# Tuning a helical minibinder against ComE

The target was ComE, the response regulator of the competence regulon, from Streptococcus sp. DD10.

Target sequence: MDICILENSSFHSNCLEVSLKKIIDKHQLNNIQIQKYTNSKEILMNIEHHKYHHIYFLDIEMNATDANLIELNHFIRKSVPLAVIVIISHHTDYMPLFFEHLLASNHYIEKDCDQSQFDRRIEKILLNCL

Starting binder sequence: SEAERNARIDARLAKQTSKELKQILESAHDALEQLQQKLARRGGGSPKLKKQIAFMKNNIGRAKRALVVTEAREAQ

Modelled complex:
Amino acid sequence: MDICILENSSFHSNCLEVSLKKIIDKHQLNNIQIQKYTNSKEILMNIEHHKYHHIYFLDIEMNATDANLIELNHFIRKSVPLAVIVIISHHTDYMPLFFEHLLASNHYIEKDCDQSQFDRRIEKILLNCL
Amino acid sequence: SEAERNARIDARLAKQTSKELKQILESAHDALEQLQQKLARRGGGSPKLKKQIAFMKNNIGRAKRALVVTEAREAQ
């Protein structure tokens, strides 16, 4: 299983990676690789290498408009039909948009909560994908 | 208009499988919980959050109804 992180902030990308690694160690999960990307073009150019059992953590603040986020989400879903797509943001403004477009297997996690709540939500998503 | 938006949402829900609708509902319930927790942290004083919560509750209802119809169709 490959986990893809799309985040242009090295601080936030590393924080998410640390959270993921703690959960992987806690549950003694094997054969999980974490791949980090700083721009969506890297994902678009390499999507054929992501065809199996992928979870995508997309930091919404990198996608400046609603159209870009929806377009990326649809492209990933079309290219990797079984992908689990998780949107991470400091804002709640985008939660209704995902409902309005009803993208299956999409999750939304707000960063504006304590770390233990954030980790519990990530843990639930990761374990449900096994 | 709101009616047109709701019609578009209903049309999109009708295209989903029962598995997809269950995943949408799980994600929607989690998002609703996050919005409610955020509203509580602000002492209930956010009209924007209240509108977002109402939108989510309404569309959870639409998705639940769509799931019933879709499960019945798939069982045939």
């Amino acid at each position: 299983m490959d986990i893809c992180i799309l985040e242009n902030s090295s601080f936030h990308s590393n924080c998410l990676e640390v959270s993921l690694k703690k959960i992987i160690d806690k549950h003694q999960l094997n054969n999980i690789q974490i791949q980090k990307y700083t721009n969506s073009k890297e994902i678009l150019m390499n999507i054929e290498h992501h065809k199996y059992h992928h979870i995508y953590f997309l930091d919404i603040e990198m996608n400046a408009t609603d159209a870009n986020l929806i377009e990326l989400n649809h492209f990933i879903r079309k290219s990797v039909p079984l992908a689990v797509i998780v949107i991470i943001s400091h804002h709640t403004d985008y939660m209704p948009l995902f409902f309005e477009h009803l993208l299956a297997s999409n999750h939304y996690i707000e960063k504006d909560c304590d770390q233990s709540q954030f980790d519990r939500r990530i843990e639930k998503i990761l374990l449900n994908c096994l | 208009s709101e009616a047109e938006r709701n019609a578009r949402i209903d049309a999109r829900l009708a295209k989903q499988t029962s598995k997809e609708l269950k995943q949408i509902l799980e994600s929607a319930h989690d998002a609703l919980e996050q919005l409610q927790q955020k509203l509580a942290r602000r002492g209930g004083g956010s009209p924007k959050l209240k509108k977002q919560i109402a939108f989510m509750k309404n569309n959870i209802g639409r998705a639940k109804r769509a799931l019933v119809v879709t499960e019945a169709r798939e069982a045939q």

All structures and binding changes described here were predicted by computation, and none was measured.

## Q34Y/L35Q

The first mutant changed neighbors on the binder's helix 2. Gln34 had rested against the target's Met95 and Arg121 and hydrogen-bonded to its backbone at Tyr108 and Glu110, while Leu35 had touched target Thr92 and Met95.

Carrying Q34Y/L35Q, the modelled complex appeared less stable than the starting one, so the starting design remained the current lead. No reliable binding arrangement emerged. Tyrosine may have been unable to reproduce glutamine's backbone hydrogen bonds, or a polar residue at 35 may have suited the methionine poorly.

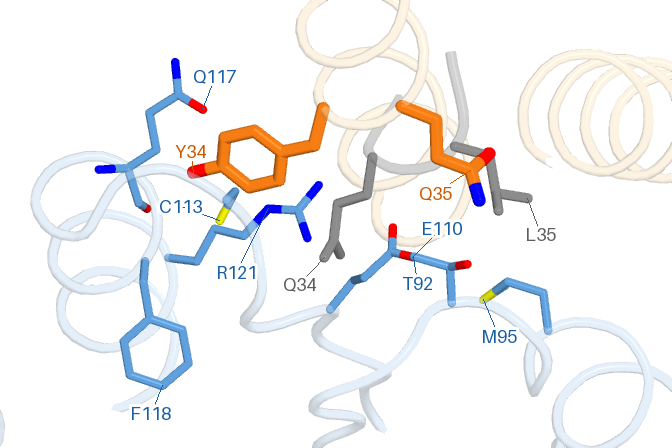
Q34Y/L35Q near target Thr92, Met95, Glu110 and Arg121, with old side chains in gray, new ones in orange and target residues in blue. Each close-up shows one of several predicted models, with close polar atoms joined by dashes; only those that persist from model to model count as bonds in the text.

## E26D/M56Y

Glu26 on helix 2 had formed a salt bridge with the target's Lys124, and Met56 on helix 3 had touched its Phe99.

Applied to this binder, E26D/M56Y yielded a far tighter predicted binder, which became the current lead. Asp26 made no lasting contact, but Tyr56 lay across target Met95, Pro96 and Phe99 and hydrogen-bonded to the Met95 backbone. Elsewhere, binder Arg41 reached target Cys113, and binder Gln52 lost its bond to target Asp93. A ring that covered a nonpolar patch and added a hydrogen bond was a plausible source of the gain, though neither mutation was tested alone.

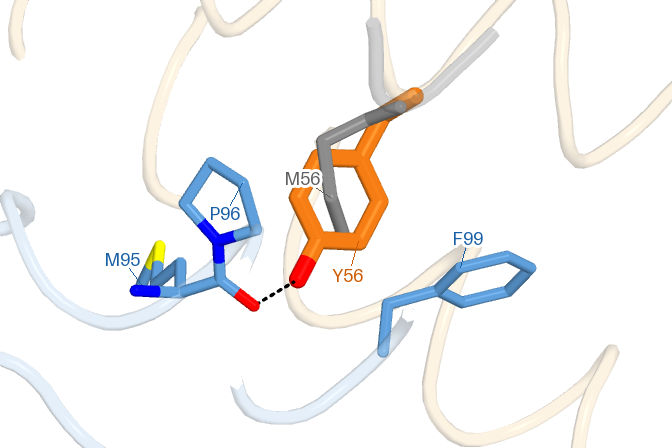
M56Y beside target Met95, Pro96 and Phe99.

## D26N/F55Y/N59D

Binder Asp26 had no regular partner. On helix 3, Phe55 had touched the target's Pro96 and Phe99, and Asn59 had also met Phe99.

Predicted binding after D26N/F55Y/N59D was far worse than that of the current lead. Asn26 stayed unengaged, Tyr55 kept only Pro96, and Asp59 still touched Phe99. Binder Arg42 gained a salt bridge to target Asp112, while binder Asp30 lost its bridge to target Arg121. Reduced aromatic packing and a negative charge against a nonpolar ring may both have contributed.

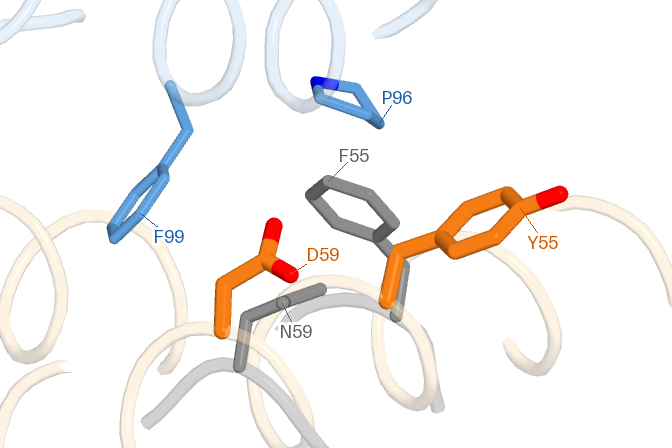
F55Y/N59D beside target Pro96 and Phe99.

## N59F/R65K

Both mutations lay on helix 3, where Asn59 had touched the target's Phe99 and Arg65 had made no persistent contact.

What N59F/R65K did to this binder was to lower its predicted affinity sharply. The mutant could not be placed on the target with confidence, so no contacts explained the loss. One possibility was that the new ring crowded the binder's Tyr56, about a helical turn away.

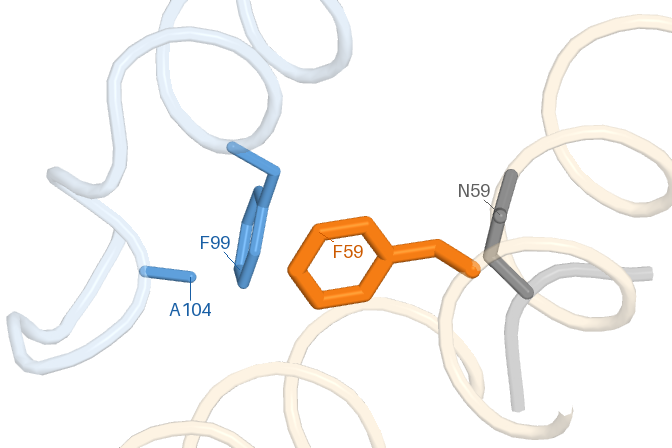
N59F with target Phe99 and Ala104.

## I24W/E33A/Y56H

On helix 2, Ile24 had nestled against the target's Phe99 and Leu102, and Glu33 had grazed its Arg121. Binder Tyr56 had covered target Met95, Pro96 and Phe99.

As for I24W/E33A/Y56H, this mutant was predicted to bind far more loosely than the current lead, with no dependable bound structure. Tryptophan may have been too bulky at 24, and the smaller, more polar histidine may have covered the patch less well than tyrosine.

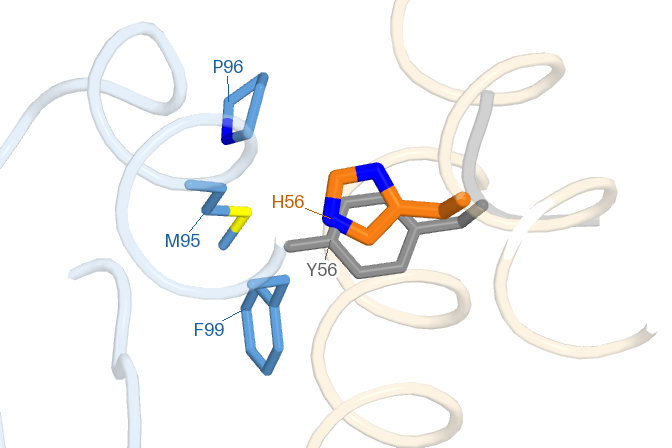
Y56H with target Met95, Pro96 and Phe99.

## S27T/Q52D/N59F

Ser27 on helix 2 had hydrogen-bonded to the target's Asn106 backbone. On helix 3, Gln52 had touched target Thr92 and bonded to its side chain and backbone, and Asn59 had contacted target Phe99.

Carrying S27T/Q52D/N59F, the modelled complex appeared much less stable than that of the current lead. Its geometry was uncertain. The shorter Asp52 might have missed Thr92 while bringing negative charge near target Asp93, and Phe59 again shared its helix with Tyr56.

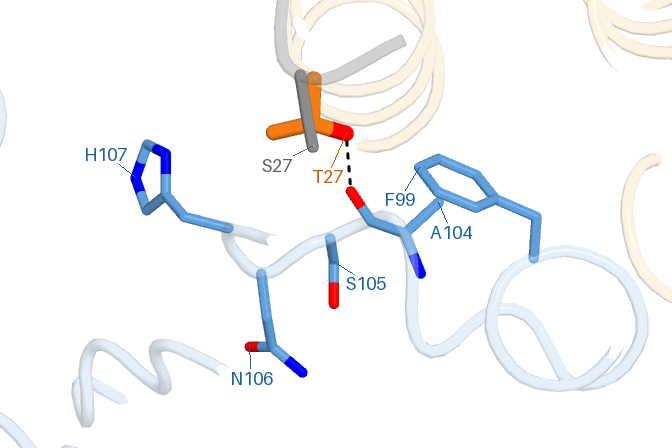
S27T near target Phe99, Asn106 and His107.

## L13H/Q23Y/N59R

This mutant altered all three helices. Leu13 had leaned on the target's Leu102, Gln23 had brushed its Ala104, and Asn59 had touched its Phe99.

Applied to the current lead, L13H/Q23Y/N59R yielded a looser predicted binder. Tyr23 met target Ala104 and Ser105 and hydrogen-bonded to His107, while Arg59 kept Phe99 and formed a salt bridge with target Glu100. However, His13 let go of Leu102, and binder Arg5 and Arg8 lost their bridges to Glu100. The weakened hold of helix 1 probably outweighed the new contacts.

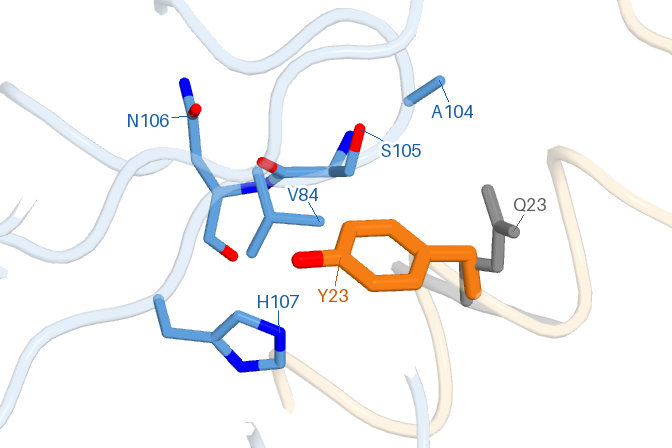
Q23Y near target Ala104, Ser105 and His107.

## Q37Y/Q52Y/N59Y

Tyrosines replaced three binder amides. Gln37 had hydrogen-bonded to target Arg121 and Gln52 to target Thr92, while Asn59 had lain against target Phe99.

Computed binding after Q37Y/Q52Y/N59Y was much worse than that of the current lead. No trustworthy arrangement was found, leaving the cause open. The rings may have overfilled the interface while removing hydrogen bonds.

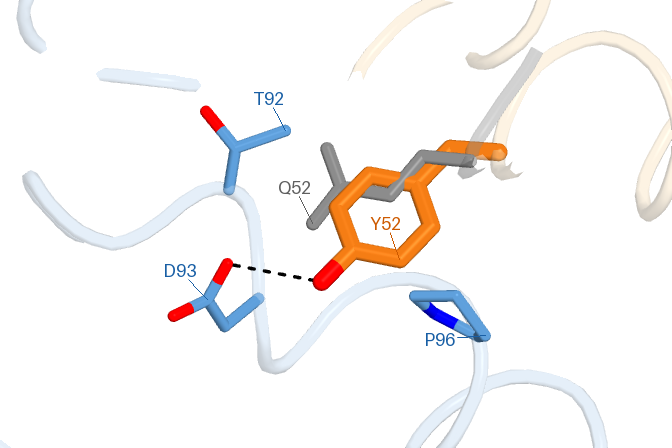
Q52Y near target Thr92, Asp93 and Pro96.

## I24L/E33D

Both mutations fell on helix 2. Ile24 had contacted the target's Phe99 and Leu102, and Glu33 had only just reached its Arg121.

The effect of I24L/E33D was to leave predicted affinity about unchanged, and the current lead was kept. Leu24 retained both nonpolar partners and Asp33 formed a salt bridge with Arg121, while binder Arg41 lost touch with target Cys113. Leucine seemed a fair substitute for isoleucine. The new bridge may have added little because binder Asp30 already paired with that arginine.

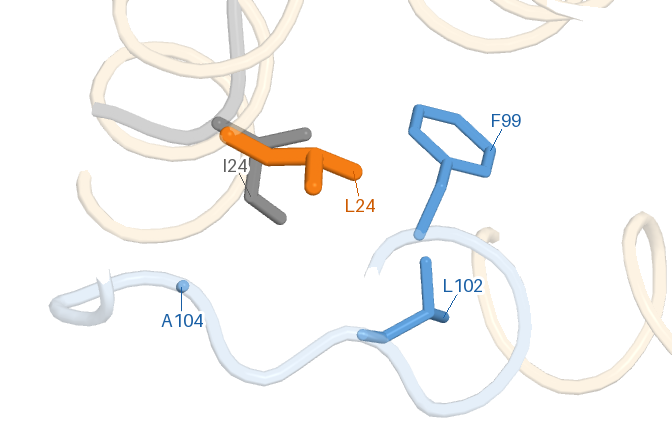
I24L beside target Phe99, Leu102 and Ala104.

## I24L/L35E/K48A

Here I24L, facing the target's Phe99 and Leu102, came with different companions. Leu35 had sat against target Thr92 and Met95, and Lys48 on helix 3 had formed a salt bridge with target Asp93.

With I24L/L35E/K48A, the binder was predicted to hold the target far more loosely than the current lead did, and its placement was unresolved. Since I24L had just been tolerated, the likelier causes were the charge introduced beside Met95, the removal of the lysine, or both.

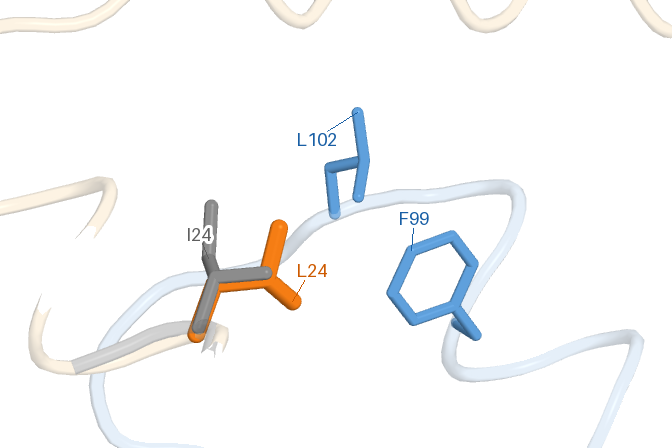
I24L with target Phe99 and Leu102, the mutant superimposed on the current lead's pose.

## Q16D/A40K/N59F

Gln16, in a binder loop, had skimmed the target's Leu102. Ala40 on helix 2 had lacked a consistent partner, and Asn59 had touched target Phe99.

Carrying Q16D/A40K/N59F, the predicted complex appeared far less stable than that of the current lead. There was no well-defined interface to inspect. The new charges could have mattered, but this mutant also repeated the pairing of Phe59 with Tyr56.

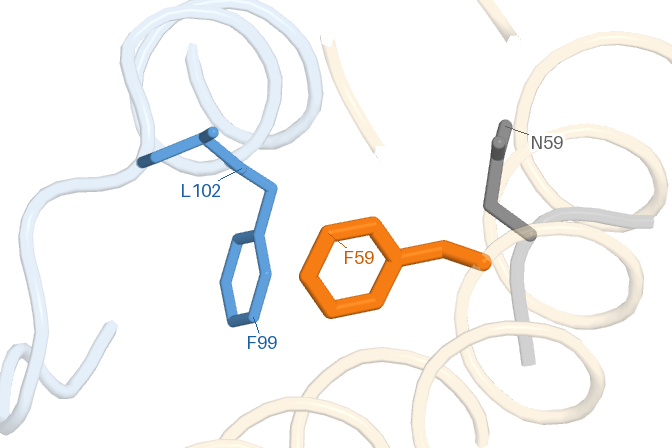
N59F with target Phe99 and Leu102.

## K38R/R41H/F55L

On helix 2, Lys38 had formed salt bridges with the target's Glu110 and Asp112. Arg41 had also paired with Glu110, bonded to the Asp112 backbone and touched target Cys113. Phe55 had covered target Pro96 and Phe99.

Applied to the current lead, K38R/R41H/F55L yielded a much looser predicted binder. Arg38 kept Glu110 but not Asp112, and His41 and Leu55 both disengaged. Binder Ile24 also lost target Leu102, and Tyr56 lost Pro96. The shorter side chains at 41 and 55 probably fell short of their partners, weakening both the charged and the nonpolar regions.

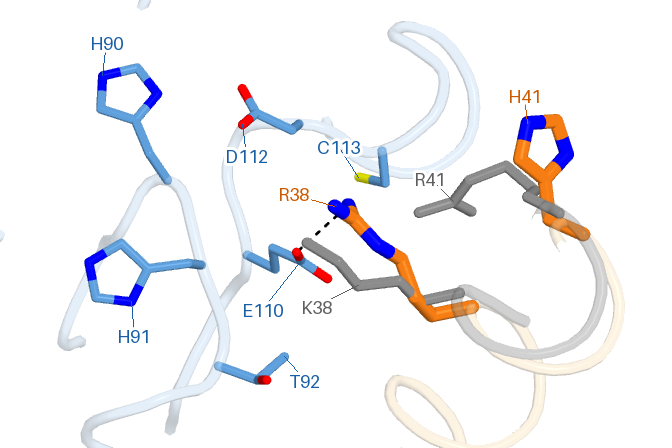
K38R/R41H near target Glu110, Asp112 and Cys113.

## Q34E/R41K

Binder Gln34 had hydrogen-bonded to the target backbone at Tyr108 and Glu110, and binder Arg41 had engaged target Glu110, Asp112 and Cys113.

Predicted binding after Q34E/R41K was far worse than that of the current lead, and no convincing bound structure resulted. Glutamate lacks glutamine's hydrogen-bond donor and may have been repelled by Glu110. Lysine kept the charge at 41, but perhaps lacked arginine's reach and hydrogen-bonding range.

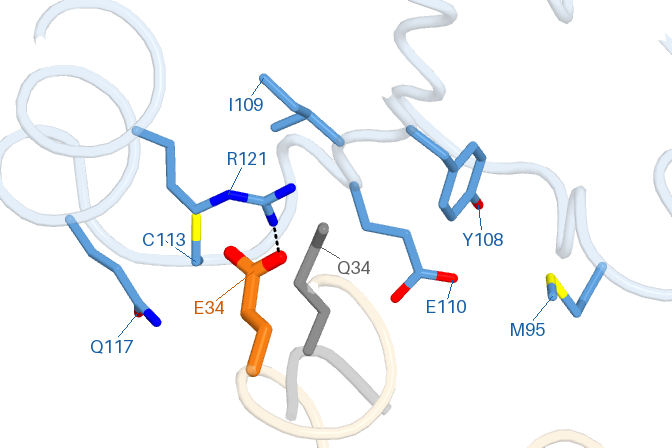
Q34E near target Met95, Tyr108, Glu110 and Arg121.

## Y56M/N59F/R65K

On helix 3, Tyr56 had spanned the target's Met95, Pro96 and Phe99 and bonded to the Met95 backbone. Asn59 had touched Phe99, and Arg65 had no stable partner.

What Y56M/N59F/R65K did was to raise predicted affinity, and this mutant became the current lead. Met56 touched only Phe99, Phe59 contacted target Phe99 and Leu102, and Lys65 stayed unengaged. Binder Ser27 and Ala31 gained contact with Phe99 as Ile24 and Phe55 lost it, and binder Arg12 reached target His101.

This mutant differed from the much weaker predicted binder N59F/R65K only at position 56, so that residue decided how the pair fared. A likely reading was that flexible methionine left room for a ring at 59, whereas tyrosine competed with it around Phe99.

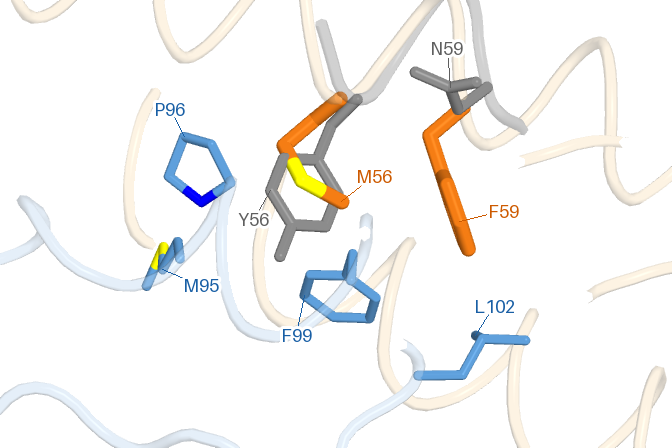
Y56M/N59F beside target Met95, Pro96, Phe99 and Leu102.

## S27W/Q34N

In the current lead, Ser27 had touched the target's Phe99 and bonded to its Asn106 backbone. Gln34 had contacted target Met95 and Arg121 and bonded to the backbone of Tyr108 and Glu110.

As for S27W/Q34N, this mutant was predicted to bind far more loosely than the current lead. Trp27 spread over target Phe98, Phe99, Leu103, Ser105 and Asn106 and bonded to the Ser105 backbone, but Asn34 only hydrogen-bonded to Arg121. Binder Phe55 regained Phe99, while Asp30 lost its bridge to Arg121 and Arg41 its bond to target Asp112. Asparagine was probably too short to reach the backbone, and tryptophan may have displaced helix 2.

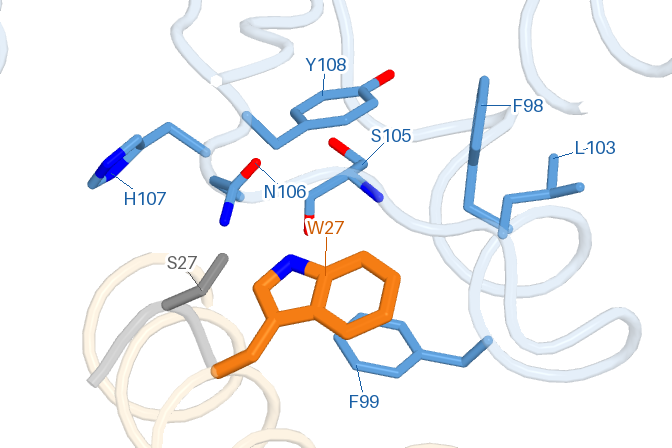
S27W among target Phe98, Phe99, Leu103, Ser105 and Asn106.

## S27T/Q37E

On helix 2, Ser27 had met the target's Phe99 and Asn106, while Gln37 had lightly touched its Gln117 and Arg121.

Carrying S27T/Q37E, the modelled complex appeared less stable than that of the current lead. Thr27 kept serine's partners and added packing and a backbone hydrogen bond with target Ala104, and Glu37 formed a salt bridge with Arg121. These added contacts did not explain the decline.

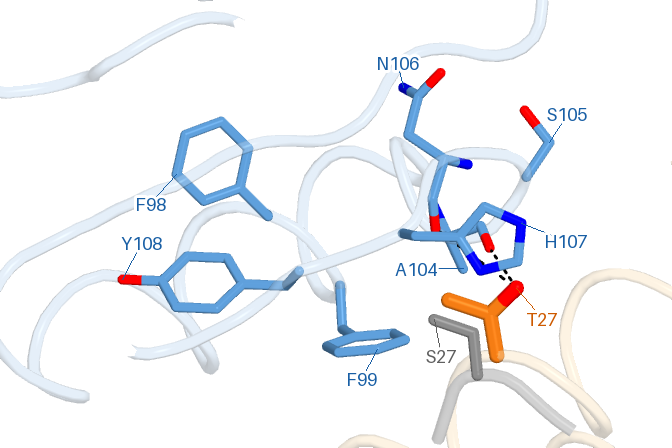
S27T near target Phe99, Ala104 and Asn106.

## The resulting design and what the predictions favored

The best design overall came from E26D/M56Y followed by Y56M/N59F/R65K. With position 56 back to methionine, it carried E26D/N59F/R65K, and it was predicted to bind far better than the starting design through a confidently modelled interface.

Final binder sequence: SEAERNARIDARLAKQTSKELKQILDSAHDALEQLQQKLARRGGGSPKLKKQIAFMKNFIGRAKKALVVTEAREAQ

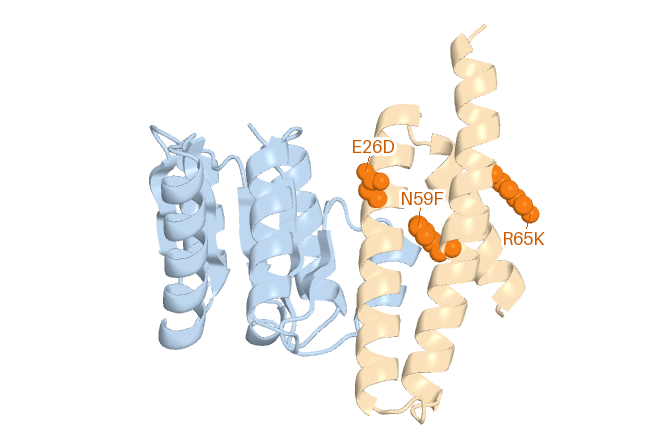
The whole final complex, with the target in pale blue, the binder in pale orange and the E26D/N59F/R65K side chains as orange spheres.

The predictions favored a close nonpolar fit over the target's Met95, Pro96, Phe99 and Leu102. The binder supplied it with aliphatic Leu13, Ile24 and Leu35, small Ala28 and Ala31, aromatic Phe55, and flexible Met56 beside Phe59. A ring at either 56 or 59 appeared in improved designs, but every mutant with rings at both fared far worse.

Around that core, they favored keeping small Ser27 and the long amide of Gln34 for hydrogen bonds to the target backbone, and Gln52 for target Thr92. Charges were complementary: binder Arg8 met target Glu100, Lys48 met Asp93, Asp30 met Arg121, and Lys38 and Arg41 faced the acidic stretch from Glu110 to Asp112.

The predictions disfavored combinations that replaced Gln34, put polar side chains at 13 or 35, shortened Arg41 or altered Ser27, Gln52 or Phe55, although none of these mutations was tested alone. Extra contacts did not by themselves improve predicted binding, especially when established ones were lost in exchange.